# Substitutions in a nanobody against NSFL1 cofactor p47

The target was NSFL1 cofactor p47, a partner of the p97 ATPase, from the fish group Percomorphaceae. The sequence may represent only part of the protein.

Target sequence: MNSLRKRVTPEEFSSCSSFFLFLLLSSSSSSSSSATPELTSAASSAQQDQLDNESQASSLVTLDSSQPVTNIQIRLADGGRLVQRFNYTHRVSDVRQFVVAARPTMAAREFVLMTTFPNKELTDESQTLEQAKLLNAVIVQRLN

Starting nanobody: EVQLVESGGGLVQAGGSLRLSCVASGIISDDHTLAWYRQPPGNERDWVATILRDLTYYADSVKGRFTVSRDNAKNTLYLQMNSLEPEDTATYYCWDQTNRIWGQGTLVTVSS

Co-folded model of the target and the binder:
């Protein structure tokens, strides 16, 4: 359906988005897939909403696979870490949109995007990722 | 440069509906992240809803009752509020995250 990213090859049986169908049957084997911790241990419906938001944020990034692609690691203000693919021609503003979609409650807080090494605020968000020298970079969300 | 002006607030009975508008003086587009916030009397400003392109997000307290939308041709953000409750009483603000600009606010009072 429309919930999948363009070429998603998820862990084939870890179907967290279809949890409503499996909940009543409790097919139960999905818990072992969480080897990549990025959240606190208090699992809840809030954690499921966050995973849904992260999935939707990925779907906002329209990749053109015929053009150069880069991986961007994003360190969120809440301690989360995401890796997302972008085209070289995507802009820093596209990274901001991704961050907002992944954490919509953070839209209330003014924040900046920063590089590491050097620590520098990305003030011209109209630049492409290539122009800003952000190919394969780590970008940090910092609350003001 | 860009200014946001909210309207549509007023007094309404519990269970009623209101539609808020936020008109931008500049161009808004699907690339703009727009949101509604509210500040109940004597309290901090709370997030209500966000729209980014065709995606919408809601605070738990308003899910199913409020709907955010936009009309880019009119440079306007909307909040449809249904099944209003007295705890929805607040000054409602629109927020343009892209330009980092707040509107002036419109007061909504829900009487029991």
């Amino acid at each position: 359906m429309n919930s999948l990213r363009k070429r998603v090859t998820p862990e084939e049986f870890s179907s967290c988005s279809s949890f409503f169908l499996f909940l009543l049957l409790s097919s139960s084997s999905s818990s072992s897939s969480s080897a990549t911790p990025e959240l606190t241990s208090a699992a809840s419906s809030a954690q499921q909403d966050q995973l849904d938001n992260e999935s939707q944020a990925s779907s906002l990034v329209t990749l053109d696979s015929s053009q150069p692609v880069t991986n961007i690691q994003i360190r969120l203000a809440d301690g989360g870490r995401l890796v997302q693919r972008f085209n070289y021609t995507h802009r820093v503003s596209d990274v901001r949109q991704f961050v907002v979609a992944a954490r919509p409650t953070m839209a209330a807080r003014e924040f900046v995007l920063m590089t590491t090494f050097p620590n520098k605020e990305l003030t011209d968000e109209s630049q492409t990722l290539e122009q800003a020298k952000l190919l394969n970079a780590v970008i940090v969300q910092r609350l003001n | 440069e860009v200014q946001l002006v909210e309207s549509g607030g007023g007094l309404v009975q519990a269970g009623g509906s209101l539609r808020l508008s936020c008109v931008a003086s500049g161009i808004i587009s699907d690339d703009h992240t727009l949101a509604w916030y509210r500040q109940p009397p004597g309290n901090e400003r709370d997030w209500v809803a966000t729209i980014l392109r065709d995606l919408t997000y809601y605070a738990d307290s308003v899910k199913g009752r409020f709907t955010v939308s936009r009309d880019n041709a009119k440079n306007t953000l909307y909040l449809q509020m249904n099944s209003l409750e007295p705890e929805d009483t607040a000054t409602y603000y629109c927020w343009d995250q892209t330009n980092r600009i707040w509107g002036q606010g419109t007061l909504v009072t829900v009487s029991s």

The starting site was mostly helical, including target Gln56, Leu60, Gln97, Val100 and Pro104 to Ala108. Numbering is sequential along each chain and follows no antibody scheme. Every structure and binding outcome here was computed, and none was measured. Each candidate was built on and compared with the reference, the best design up to that point.

## L52V

Adding L52V to the binder was predicted to make binding much tighter. In CDR2, Leu52 had rested against target Leu60 and Gln97, whereas Val52 touched Gln97 and Val100. Binder Trp47 gained packing and a backbone hydrogen bond at target Ala107, and binder Asp30 bonded to target Gln97. The shorter side chain probably let the surfaces settle closer. This candidate became the reference.

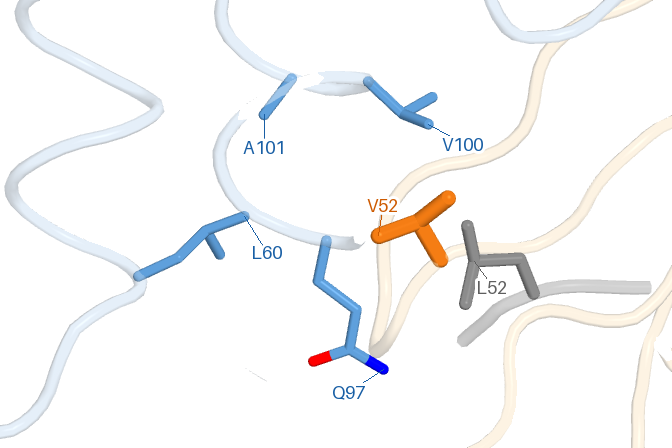
L52V beside target Leu60, Gln97, Val100 and Ala101, with the old side chain gray, the new one orange and target residues blue. These views use one predicted model apiece and draw its polar contacts as dashes; the text goes by what most predictions agree on, which may be fewer bonds.

## Y57F

Y57F appeared strongly detrimental to predicted binding. Tyr57 in CDR2 had lain against target Pro104 and Ala107. In a shifted pose, Phe57 kept Pro104 but traded Ala107 for Asn53 and Ala101, and binder Trp47 lost its hold on target Ala107 and Ala108. The contacts did not explain why the hydroxyl mattered so much.

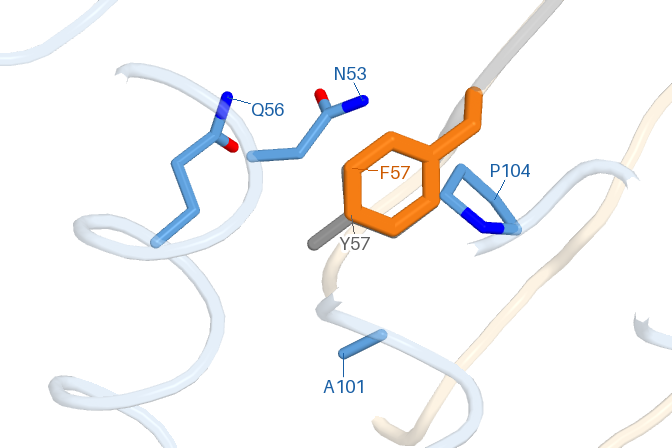
Y57F near target Asn53, Gln56, Ala101 and Pro104, with the old binder overlaid on the new pose.

## Q97D

The predicted binding call for Q97D was a loss. The binder's Gln97, in CDR3, had both hydrogen-bonded to and packed against target Arg96. Asp97 formed a salt bridge instead, but the pose moved and binder Trp47 left target Ala107. The charge pair apparently could not replace the fit of the longer, neutral amide.

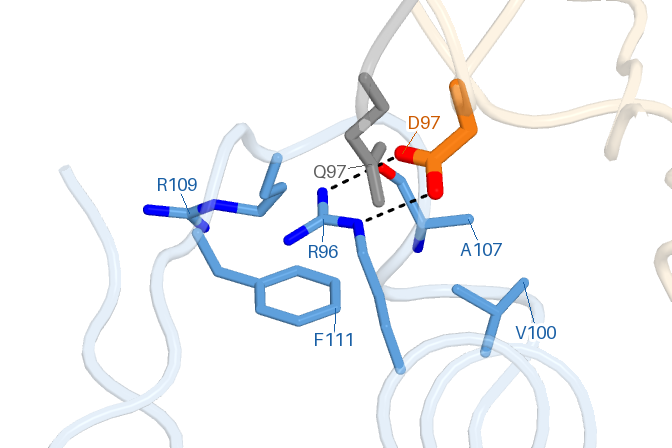
Q97D with target Arg96, Val100, Ala107, Arg109 and Phe111.

## T50S and T98E

For the T50S and T98E variant, the modelled interface bound far worse. Thr50 in CDR2 had packed against target Ala107 and hydrogen-bonded to its backbone, while Ser50 made no lasting contact. In CDR3, Thr98 had grazed target Ser93 and Glu125, and Glu98 only brushed target Gln97 as the pose shifted. The missing methyl or the new acid near Glu125 could have been responsible.

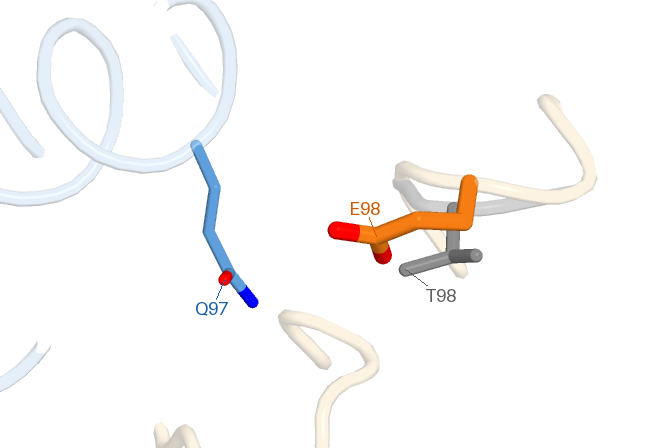
T98E near target Gln97, with the old binder overlaid on the new pose.

## D54R and Y57F

The binder was altered by D54R and Y57F, which loosened its predicted grip. In CDR2, Arg54 reached the backbone of target Ser59, where Asp54 had held no steady contact. Phe57 again left target Ala107, as did binder Trp47. The loss was milder than with Y57F alone, so the arginine may have compensated in part.

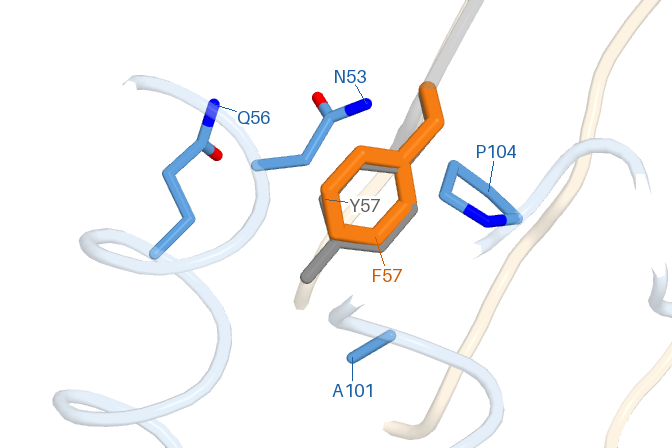
Y57F by target Asn53, Gln56, Ala101 and Pro104, with the old binder superposed on the new pose.

## H32F

In terms of predicted binding, H32F was a large step backward from the reference. His32 in CDR1 had only skimmed target Gln97, yet with phenylalanine the complex could not be placed reliably. So light a contact did not explain the result, though histidine may have helped shape the loop.

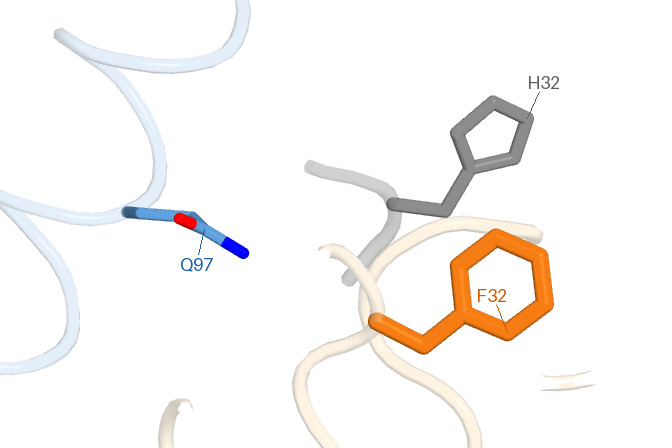
H32F next to target Gln97.

## D31N and Y57F

Adding D31N and Y57F was expected to make binding much weaker. Asn31 in CDR1 kept the backbone hydrogen bond that Asp31 had made to target Gln97. Phe57 once more moved off target Ala107, and binder Trp47 and Thr50 lost their hydrogen bonds to it. The result resembled Y57F alone and said little about D31N.

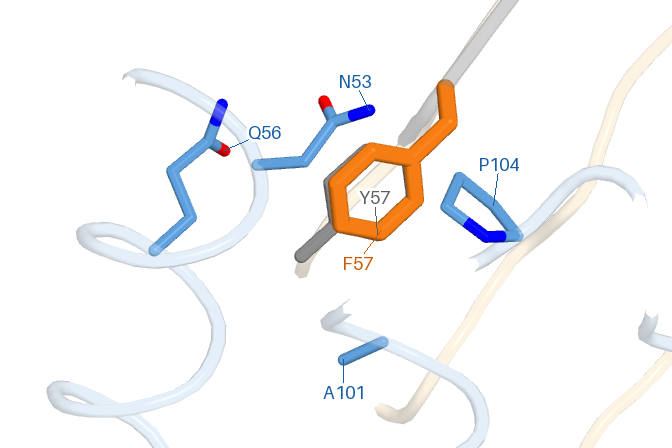
Y57F among target Asn53, Gln56, Ala101 and Pro104, with the old binder laid over the new pose.

## Y57R

Y57R appeared highly detrimental to modelled binding. The tyrosine's packing on target Pro104 and Ala107 gave way to a complex with no dependable pose. A flexible, charged side chain was probably a poor match for this small nonpolar patch.

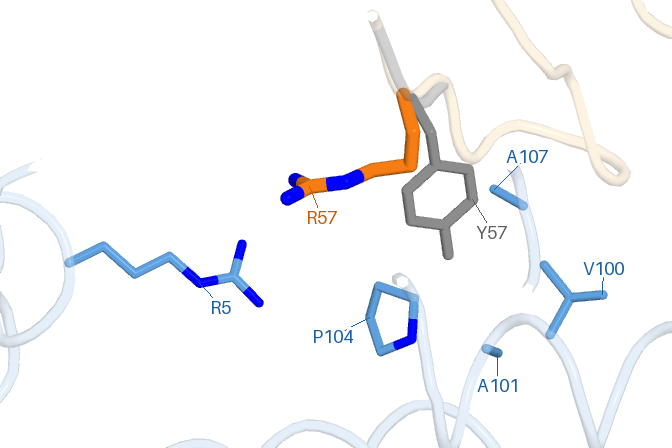
Y57R laid onto the earlier design's pose, with target Arg5, Val100, Ala101, Pro104 and Ala107.

## Q97D and T98D

The computed binding call for Q97D with T98D was a heavy loss. Binder Gln97 had engaged target Arg96, and Thr98 had sat loosely by target Ser93 and Glu125. With two aspartates, no trustworthy pose emerged. The drop exceeded that of Q97D alone, perhaps because Asp98 repelled Glu125.

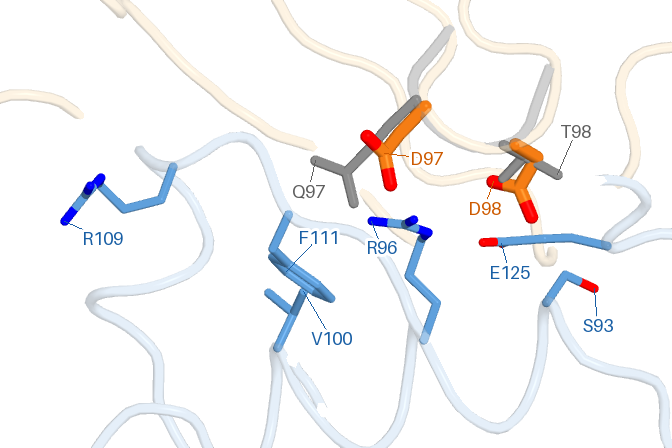
Q97D and T98D laid onto the earlier design's pose, with target Ser93, Arg96, Val100, Arg109, Phe111 and Glu125.

## Y57L and R100P

For the Y57L and R100P variant, the interface was predicted to bind far worse. In a different pose, Leu57 touched target Gln56 and Ala101 instead of Pro104 and Ala107. Arg100 in CDR3, although close to the like-charged target Arg96, had formed salt bridges with target Glu121 and Glu125 and bonded to the Leu122 backbone. Pro100 kept none of this and may have constrained the loop. Either substitution could have caused the loss.

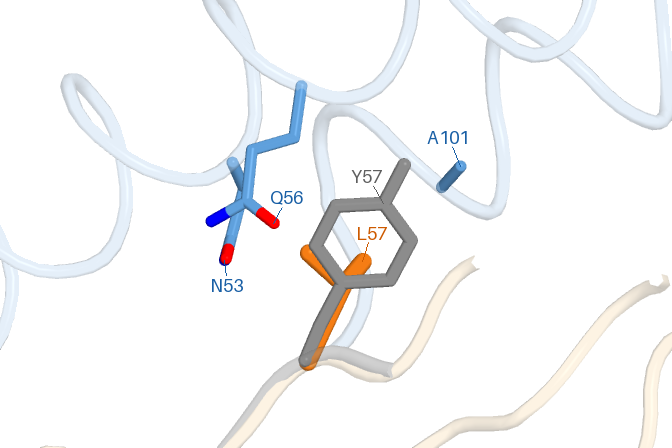
Y57L near target Asn53, Gln56 and Ala101, with the old binder overlaid on the new pose.

## D31N and T98N

The binder was altered by D31N and T98N, which tightened its predicted grip. In a shifted pose, Asn31 retained the backbone bond to target Gln97 and added packing and a hydrogen bond at target Ser93. Asn98 turned threonine's glancing contact into a hydrogen bond with target Glu125. Neutral amides can donate hydrogen bonds without repelling nearby acids, which may have suited both sites, but neither was tested alone. The pair was carried into the new reference.

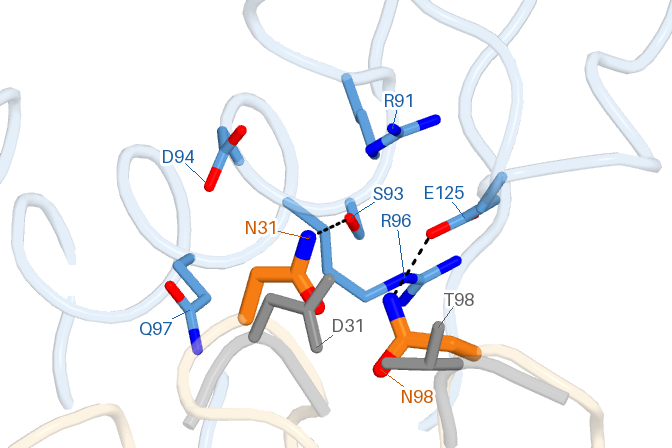
D31N and T98N with target Arg91, Ser93, Asp94, Arg96, Gln97 and Glu125.

## V52F and W95G

In terms of predicted binding, V52F with W95G fell far behind the reference. Phe52 kept target Gln97 but exchanged Val100 for Ser93 and Arg96, and binder Arg53 lost its bond to the target Leu60 backbone. In CDR3, Gly95 gave up tryptophan's packing on target Glu110. Crowding at one position and a gap at the other were both plausible causes.

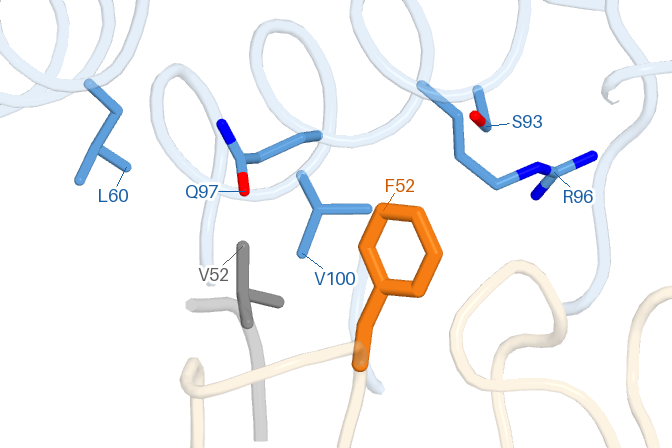
V52F with target Leu60, Ser93, Arg96, Gln97 and Val100.

## W95F and N98Y

Adding W95F and N98Y was predicted to weaken binding greatly. Phe95 still lay against target Glu110. Tyr98 packed on target Ser93, Glu125 and Ser126 but lacked asparagine's hydrogen bond to Glu125. The pose shifted, and binder Trp47 and Thr50 lost their bonds to target Ala107. The added packing apparently did not repay those losses.

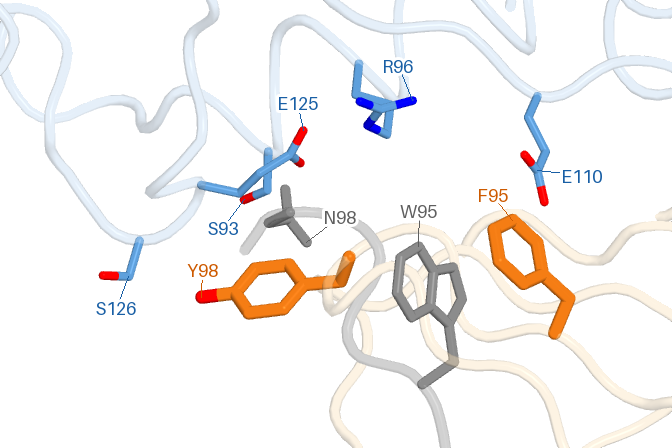
W95F and N98Y with target Ser93, Arg96, Glu110, Glu125 and Ser126.

## L55F and Y57W

L55F with Y57W appeared detrimental to computed binding. Phe55 in CDR2 kept leucine's contacts with target Gln56 and Leu60 and added Ser3 and Ser59. Trp57 spread over target Asn53, Gln56, Ala101 and Pro104 and bonded to the Ala101 backbone, but left Ala107. The larger rings touched more of the target in a different, apparently less favorable pose.

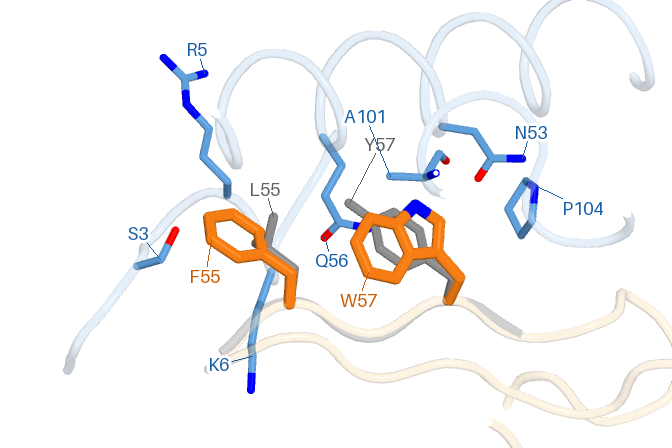
L55F and Y57W with target Ser3, Arg5, Lys6, Asn53, Gln56, Ala101 and Pro104, with the old binder overlaid on the new pose.

## T33I and R100H

The predicted binding call for T33I with R100H was a gain. Thr33 in CDR1 had scarcely reached target Arg96 and Gln97, whereas Ile33 packed against both and against Val100. His100 gave up arginine's salt bridge to target Glu121 and lightly touched Arg96, Phe111 and Val112. As the pose shifted, binder Gln97 gained a bond to the target Met106 backbone, while binder Trp47 lost its bond to Ala107. Fuller nonpolar packing or less positive charge near Arg96 may have helped. Both substitutions entered the reference.

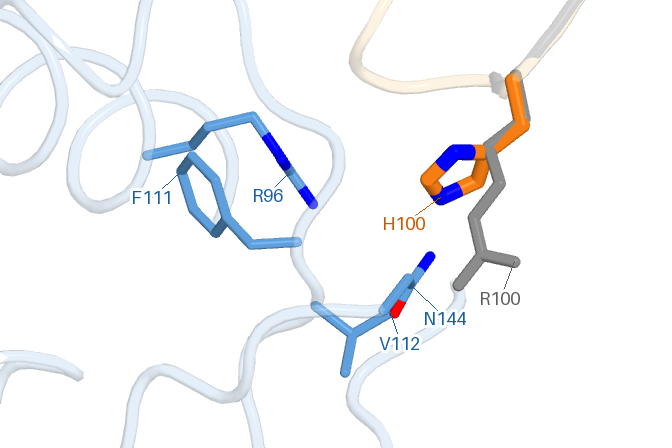
R100H near target Arg96, Phe111, Val112 and Asn144, with the old binder overlaid on the new pose.

## The resulting design

The best design combined L52V, D31N, T98N, T33I and R100H. It had a confidently modelled interface and was predicted to bind far better than the starting nanobody.

Final sequence: EVQLVESGGGLVQAGGSLRLSCVASGIISDNHILAWYRQPPGNERDWVATIVRDLTYYADSVKGRFTVSRDNAKNTLYLQMNSLEPEDTATYYCWDQNNHIWGQGTLVTVSS

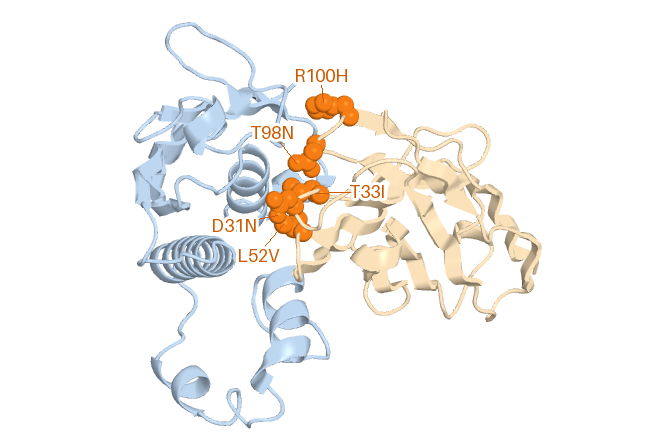
The whole final complex, with the target pale blue, the binder pale orange and side chains that differ from the start as orange spheres.

## What the target wanted from a binder

The predictions favored branched nonpolar side chains against target Gln97 and Val100: valine at binder position 52, the only gain isolated to one substitution, and isoleucine at 33, which arrived with His100. They also favored keeping binder Trp47, Thr50 and Tyr57 around target Ala107. Every candidate that replaced Tyr57 fared worse.

At polar sites, the models preferred neutral amides: binder Asn31 by target Ser93 and Asp94, binder Gln97 on target Arg96, and binder Asn98 at target Glu125. Binder Arg53 and Leu55 covered target Leu60, and binder Trp95 covered target Glu110.

The predictions argued against aspartate at binder position 97 and phenylalanine at 32. On evidence from paired substitutions only, they also disfavored acids at 98, larger rings at 52, 55 or 98, and smaller residues at 50 or 95.